# A nanobody against an AraC/XylS-type helix-turn-helix domain

The target is the HTH araC/xylS-type domain-containing protein from Hydrocarboniphaga effusa.

Target sequence: MNRLDGDPGASVAASRRASGTSLRMLEARAFIEAHFTHPITPTRIARHVGLATPLLNREFQRAFGESPRQVLMNCRMRAAHDRLADGTPTTEVALQVGYHSDRTFAADYRKWLSAAQ

Starting nanobody sequence: QVQLVESGGGLVQAGDSLRLSCAASGRTSGTVAAGWFRQALGKEREFVAVIFWGSGKTYYTDSVKGRFTISRDNAKNTVYLQMNSLKPEDTAVYYCARYIYEPPSSGSLGRGYYYWGQGTQVTVSS

This is the structural model for those sequences.
Amino acid sequence: MNRLDGDPGASVAASRRASGTSLRMLEARAFIEAHFTHPITPTRIARHVGLATPLLNREFQRAFGESPRQVLMNCRMRAAHDRLADGTPTTEVALQVGYHSDRTFAADYRKWLSAAQ
Amino acid sequence: QVQLVESGGGLVQAGDSLRLSCAASGRTSGTVAAGWFRQALGKEREFVAVIFWGSGKTYYTDSVKGRFTISRDNAKNTVYLQMNSLKPEDTAVYYCARYIYEPPSSGSLGRGYYYWGQGTQVTVSS
């Protein structure tokens, strides 16, 4: 099949070996931003990029200044904030952004608001 | 299918500026991040800059911080790299990339895919 999609001049193998902020950390963050409404965990994210969870947590913090769990929560809270502003009930918003507990959602949202100022 | 085309490369003098463009065509809904990488002769491809769609956050490799700026224009489906105060060490082929999440067709979680451009040469003479 045709391999012209995306990069006929540079191999996929070459892109996997890029230096600097690793491609794995960029991919880990992209995975979170794509899947934040699903029940993903640091362990699931680490598996996606082929790392042990402690190594993911350490390298992700170094690359972005935030933990994987912090980025996940921020994605969910930003989406929740927009939906609450549109008048969607809190219980419905919690489910839409990936929470299964209204109590946990409310606690996390309150914390997020105080940090965002 | 998604195609990325870089433009704006060329030969310039140290201290000059260039703006690279990465125009995307095809189905780009689901873009999560876009970025720039570069590969100097005899070296591995290295990360330069990235912008994340959801948060709007940008990140740069240390050697370009303060000189390069990544941005996007959603209406033109284009990502830019503004390169100021260019140095001979910035000489490389510059590649743009997009990470696009494609939703599943049969109830499994969707997958993210990287798409890469063909590259544009930037040469900075002393």

Everything below, structures and outcomes alike, is computed; no binding has been measured. Residues are numbered sequentially along each chain.

## The end of CDR3 and the middle of CDR2

The first variant carries Y113->Q, near the end of the binder's CDR3, and the modelled interface improves. The contacts don't show why. Y113 has no steady contact with the target, and neither does the glutamine that replaces it. The change swaps a large aromatic ring for a smaller polar side chain, but any benefit must arise away from a direct contact at this position. Q113 is carried forward into the parent.

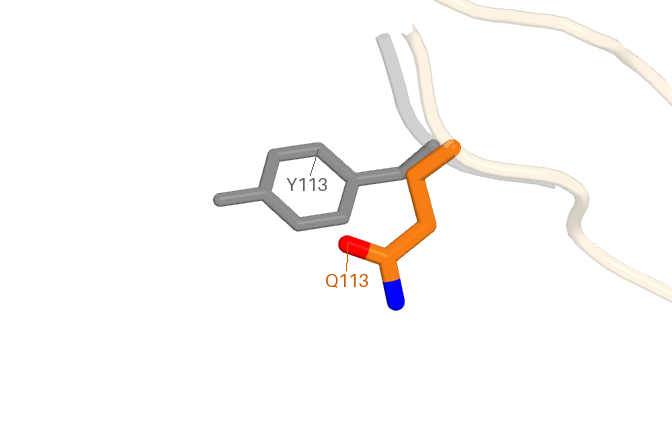
Y113->Q, with the old side chain gray, the new one orange and the old binder laid onto the new pose; no target residue is close enough to be drawn. The close-ups each come from a single predicted structure, whose polar contacts are dashed; only those that persist from model to model count as bonds in the text.

Next comes F52->M, in the middle of the binder's CDR2. The modelled interface deteriorates sharply. In the parent, F52 lies against the target's L26, R29, A30 and E33, a patch that mixes greasy and charged side chains. With methionine, the model no longer settles on a placement it can trust, so there are no new contacts to read. Methionine is also hydrophobic, which suggests that greasiness alone is not enough here and that the flat aromatic ring matters. The parent keeps F52.

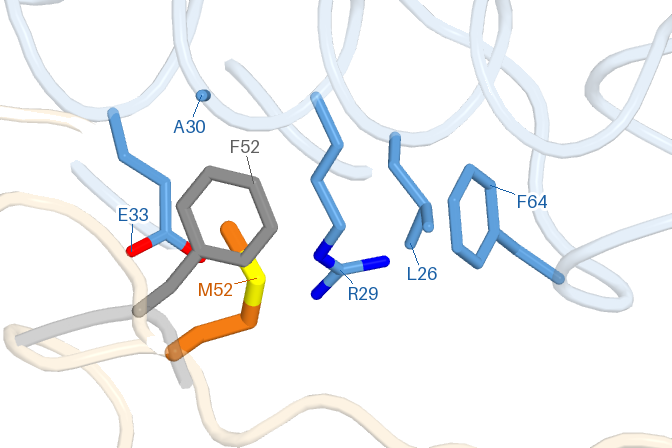
F52->M beside the target's L26, R29, A30, E33 and F64.

Y114->L changes the neighbor of Q113 at the end of CDR3, and with it the modelled interface improves. Y114 makes no steady contact in the parent, whereas the leucine grazes the target's L23. Elsewhere, the binder's F52 now also packs against the target's F64. A likely reason is that a smaller, aliphatic side chain suits the greasy surface at L23, though the new touch is slight and may not account for the whole gain. L114 joins the parent.

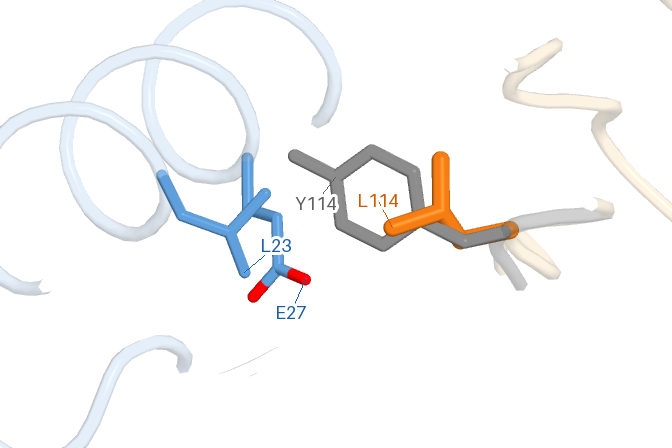
Y114->L near the target's L23 and E27, with the old binder laid onto the new pose.

At the same position, L114->T makes the modelled interface deteriorate. The light touch on the target's L23 is replaced by an equally light one on the target's S11. Two hydrogen bonds appear elsewhere, one from the backbone of the binder's G54 to the target's E33 and one between the binder's Y101 and the target's H48, yet they don't make up the difference. Threonine is smaller and more polar than leucine, so the loss probably reflects weaker hydrophobic contact. The parent stays with L114.

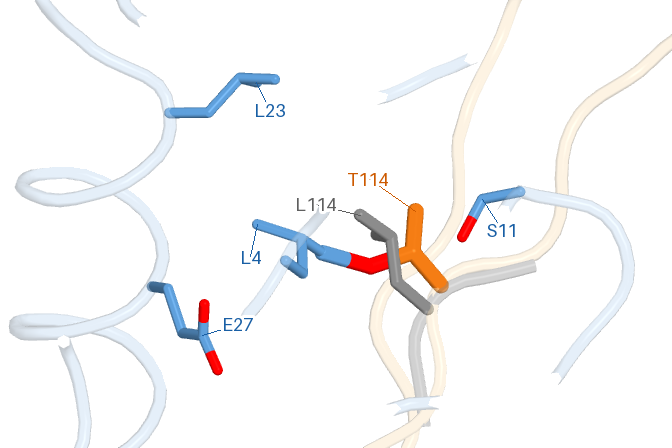
L114->T near the target's L4, S11, L23 and E27.

## The CDR3 loop over H35 and H38

L109->P sits further back in CDR3, and the modelled interface deteriorates. In the parent, L109 packs against the target's H35 and H38; the proline has no steady contact with either. The backbone of the binder's G54 gains a hydrogen bond to the target's E33, but that is on the CDR2 side and does not rescue the ranking. The simplest inference is that the lost hydrophobic contact costs more than the new bond returns. L109 remains in the parent.

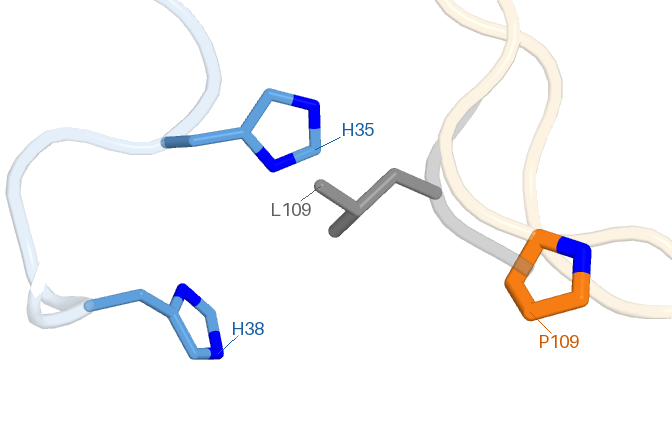
L109->P beside the target's H35 and H38.

One residue along, G110->S brings a side chain to a position that had none, and the modelled interface improves. The backbone at 110 already hydrogen-bonds to the target's H35. The serine keeps that bond and adds a second one to H35 from its side chain. The pose also shifts: the binder's Y99 now packs on the target's L26, Y101 on A30, and the backbone of G54 bonds to E33. The small polar hydroxyl plausibly helps, but the shift makes its share hard to separate. S110 enters the parent.

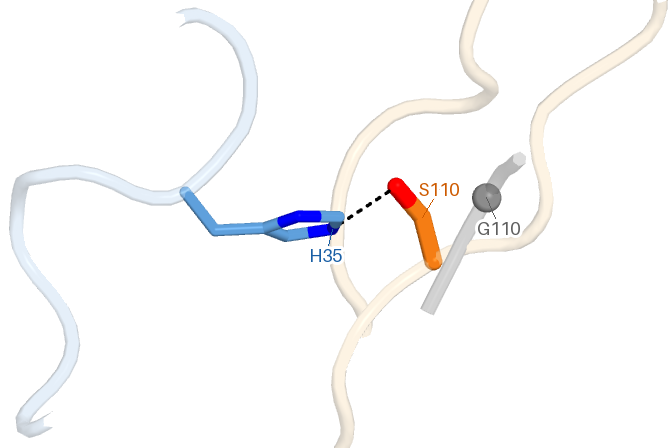
G110->S beside the target's H35.

I100->V, between the two contacting tyrosines Y99 and Y101 of CDR3, leaves the modelled interface about level with the parent. Neither isoleucine nor valine touches the target steadily, and the two are close in size and equally greasy, so a small effect is unsurprising. The pose does move, and the binder's L114 picks up a contact with the target's L4, without a clear benefit. The parent keeps I100.

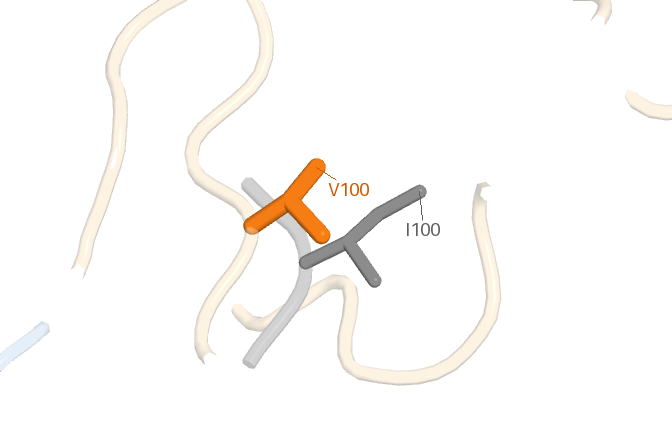
I100->V, where no target residue is close enough to be drawn.

S106->P lies in the middle of CDR3, and here too the modelled interface hardly changes. Residue 106 has no steady contact before or after. The difference shows at the binder's Y99, which gains a hydrogen bond to the target's E27 but stops packing on L26. One polar contact in exchange for one hydrophobic contact may roughly cancel out. S106 stays in the parent.

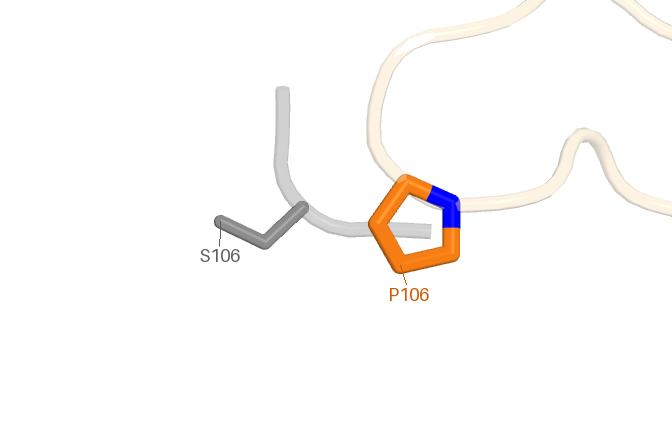
S106->P, where no target residue is close enough to be drawn.

## The rim of CDR2

W53->V is next to F52 in CDR2, and the modelled interface holds steady. Large as it is, W53 only grazes the target's E33 in the parent, and the valine has no steady contact at all. The pose shifts, the binder's V32 comes to pack on E33, and the backbone hydrogen bond from G54 to E33 disappears. Since the tryptophan contributes so little contact, losing its bulk probably costs little. The parent retains W53.

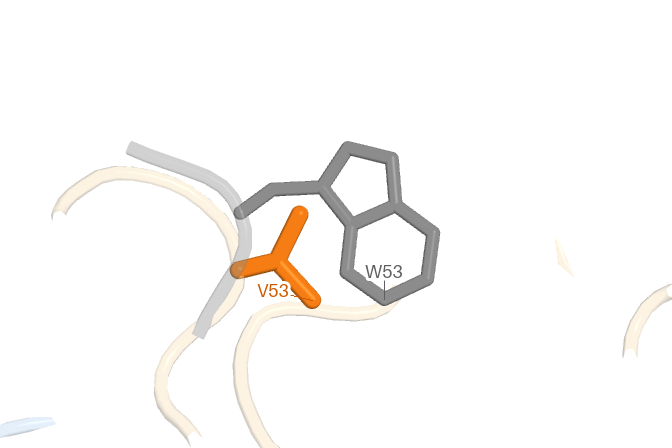
W53->V, where no target residue is close enough to be drawn.

With T58->I, toward the end of CDR2, the modelled interface again comes out about even. Neither side chain at 58 reaches the target steadily. Around it, the binder's K57 loses its salt bridge with the target's E66 and packs on R29 instead, while the backbone bond from G54 to E33 goes. Those losses would be expected to hurt, and the contacts don't explain why the ranking stays put. T58 is kept in the parent.

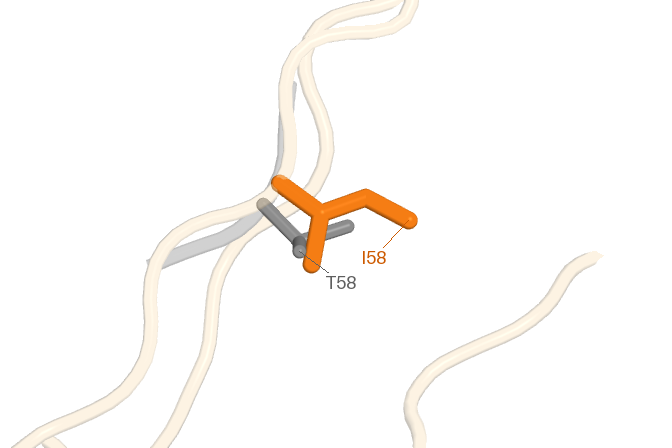
T58->I, where no target residue is close enough to be drawn.

## CDR3 and CDR2 revisited

P104->K, in the first half of CDR3, also leaves the modelled interface much as it was. P104 packs on the target's H38, and the lysine makes no steady contact there. The pose shifts, the binder's L109 lets go of the target's I40, and F52 gains A30. A long, charged lysine is a poor substitute for a compact hydrophobic contact, but this one seems to matter little, perhaps because L109 also covers H38. The parent keeps P104.

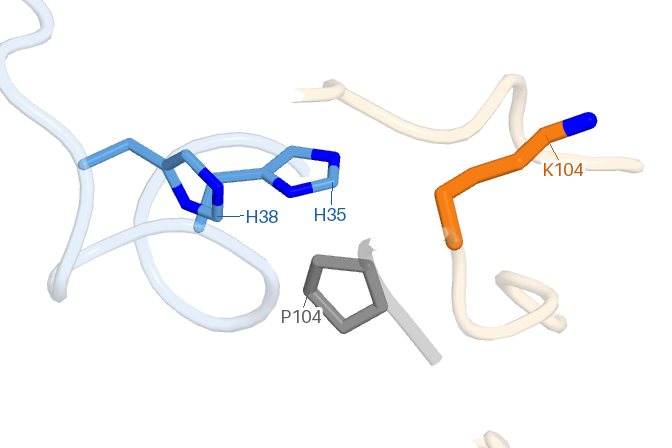
P104->K beside the target's H35 and H38.

S110->A removes the hydroxyl from the serine at 110, and the modelled interface deteriorates. The backbone hydrogen bond to the target's H35 survives, while the side chain's bond to H35 is gone. The pose shifts too, with the binder's Y99 leaving the target's L26 and L109 leaving I40. Glycine and alanine, which both lack a hydroxyl, each rank below serine here, which supports the idea that the polar group itself is useful. S110 stays.

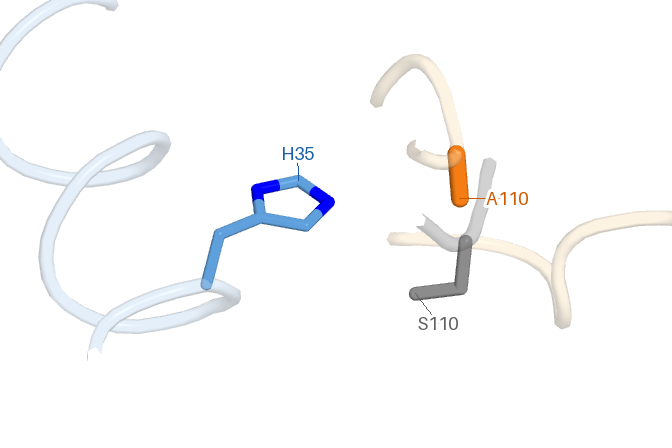
S110->A beside the target's H35.

F52->L tries another aliphatic side chain in the middle of CDR2, and the modelled interface deteriorates sharply. F52 packs on the target's L26, R29, E33 and F64 in the parent; with leucine, the model again fails to commit to a placement. Leucine and methionine are both hydrophobic, and neither stands in for phenylalanine, so the aromatic ring is the likeliest missing feature. The parent holds on to F52.

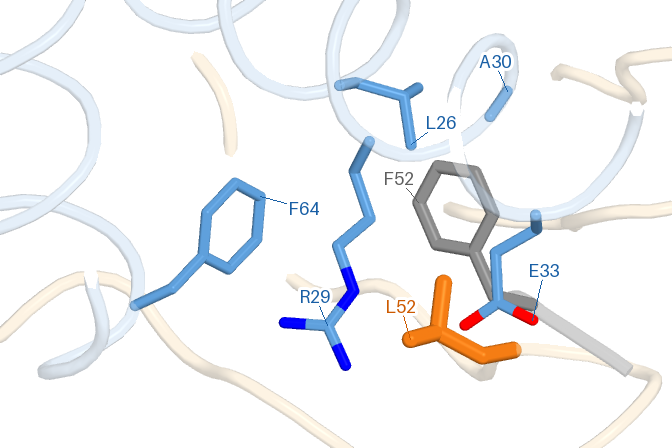
F52->L beside the target's L26, R29, A30, E33 and F64.

L109->T puts a smaller, more polar side chain in CDR3, and the modelled interface deteriorates sharply. In the parent, L109 packs on the target's F31, H35, H38 and I40, and the threonine keeps none of these steadily. The pose shifts, the binder's V32 comes away from A34, and Y99 comes away from L26. Losing a greasy side chain from a largely hydrophobic and aromatic pocket is a reasonable explanation. L109 remains.

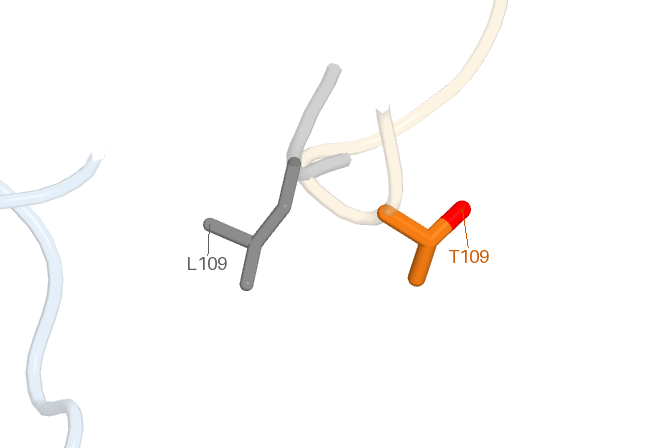
L109->T, with the old binder laid onto the new pose; no target residue is close enough to be drawn.

S55->D adds a negative charge to CDR2, and the modelled interface stays about the same. S55 only brushes the target's R29, E33 and R78. The aspartate forms a salt bridge with R29 and packs on R78, but it also sits close to E33, which carries the same charge. Attraction and repulsion may largely offset each other. The parent keeps S55.

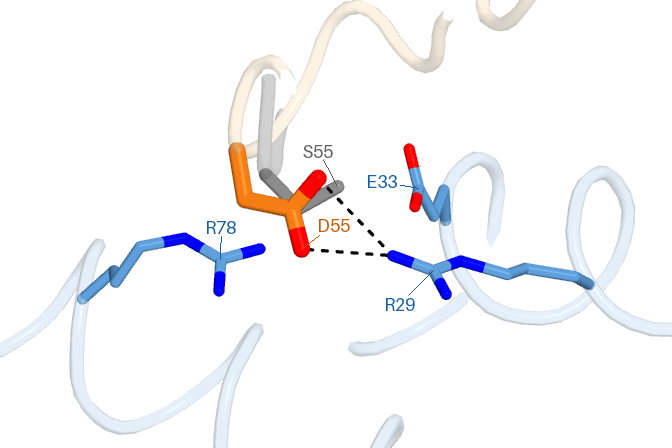
S55->D beside the target's R29, E33 and R78.

## The resulting complex

The best design is the starting nanobody with Y113->Q, Y114->L and G110->S. Its modelled interface ranks far better than the starting one, and the model is moderately sure of the pose.

Sequence of the best design: QVQLVESGGGLVQAGDSLRLSCAASGRTSGTVAAGWFRQALGKEREFVAVIFWGSGKTYYTDSVKGRFTISRDNAKNTVYLQMNSLKPEDTAVYYCARYIYEPPSSGSLSRGQLYWGQGTQVTVSS

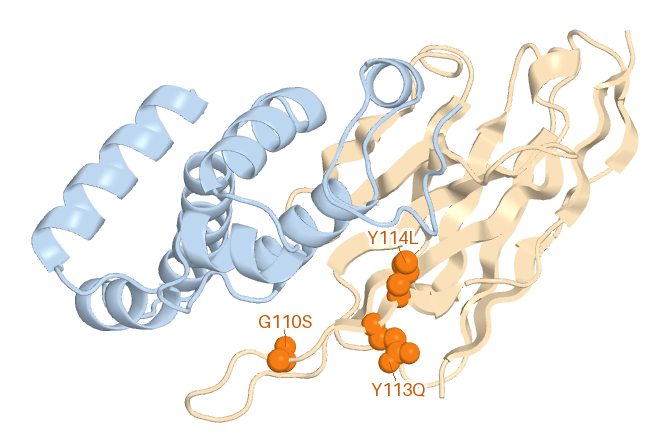
The whole complex, with the target pale blue, the binder pale orange and the side chains that differ from the start shown as orange spheres.

## What this target wants from a binder

The predictions favor a mostly hydrophobic interface with a few well-placed polar contacts. Position 52 carries much of it and appears to need an aromatic side chain: phenylalanine covers the target's L26, R29, E33 and F64, and neither methionine nor leucine replaces it. Position 109 wants a greasy leucine against F31, H35, H38 and I40; proline and threonine both lose out there.

At 110, a small side chain with a hydroxyl is favored, facing H35, though pose shifts blur how much the hydrogen bond itself gives. At 114, leucine ranks above both tyrosine and threonine, on the strength of only a light contact. Glutamine at 113 helps for reasons the contacts don't reveal.

The binder's Y99 and Y101 pack along the helix and loop from L26 to H35, while K57 pairs with E66; none of these was varied, so their importance is inferred from contacts alone. The single changes tried at 53, 55, 58, 100, 104 and 106 matter little, which makes those positions less promising places to look for large gains. The main things to avoid are swapping the aromatic ring at 52 for an aliphatic chain, and putting a polar residue or proline at 109.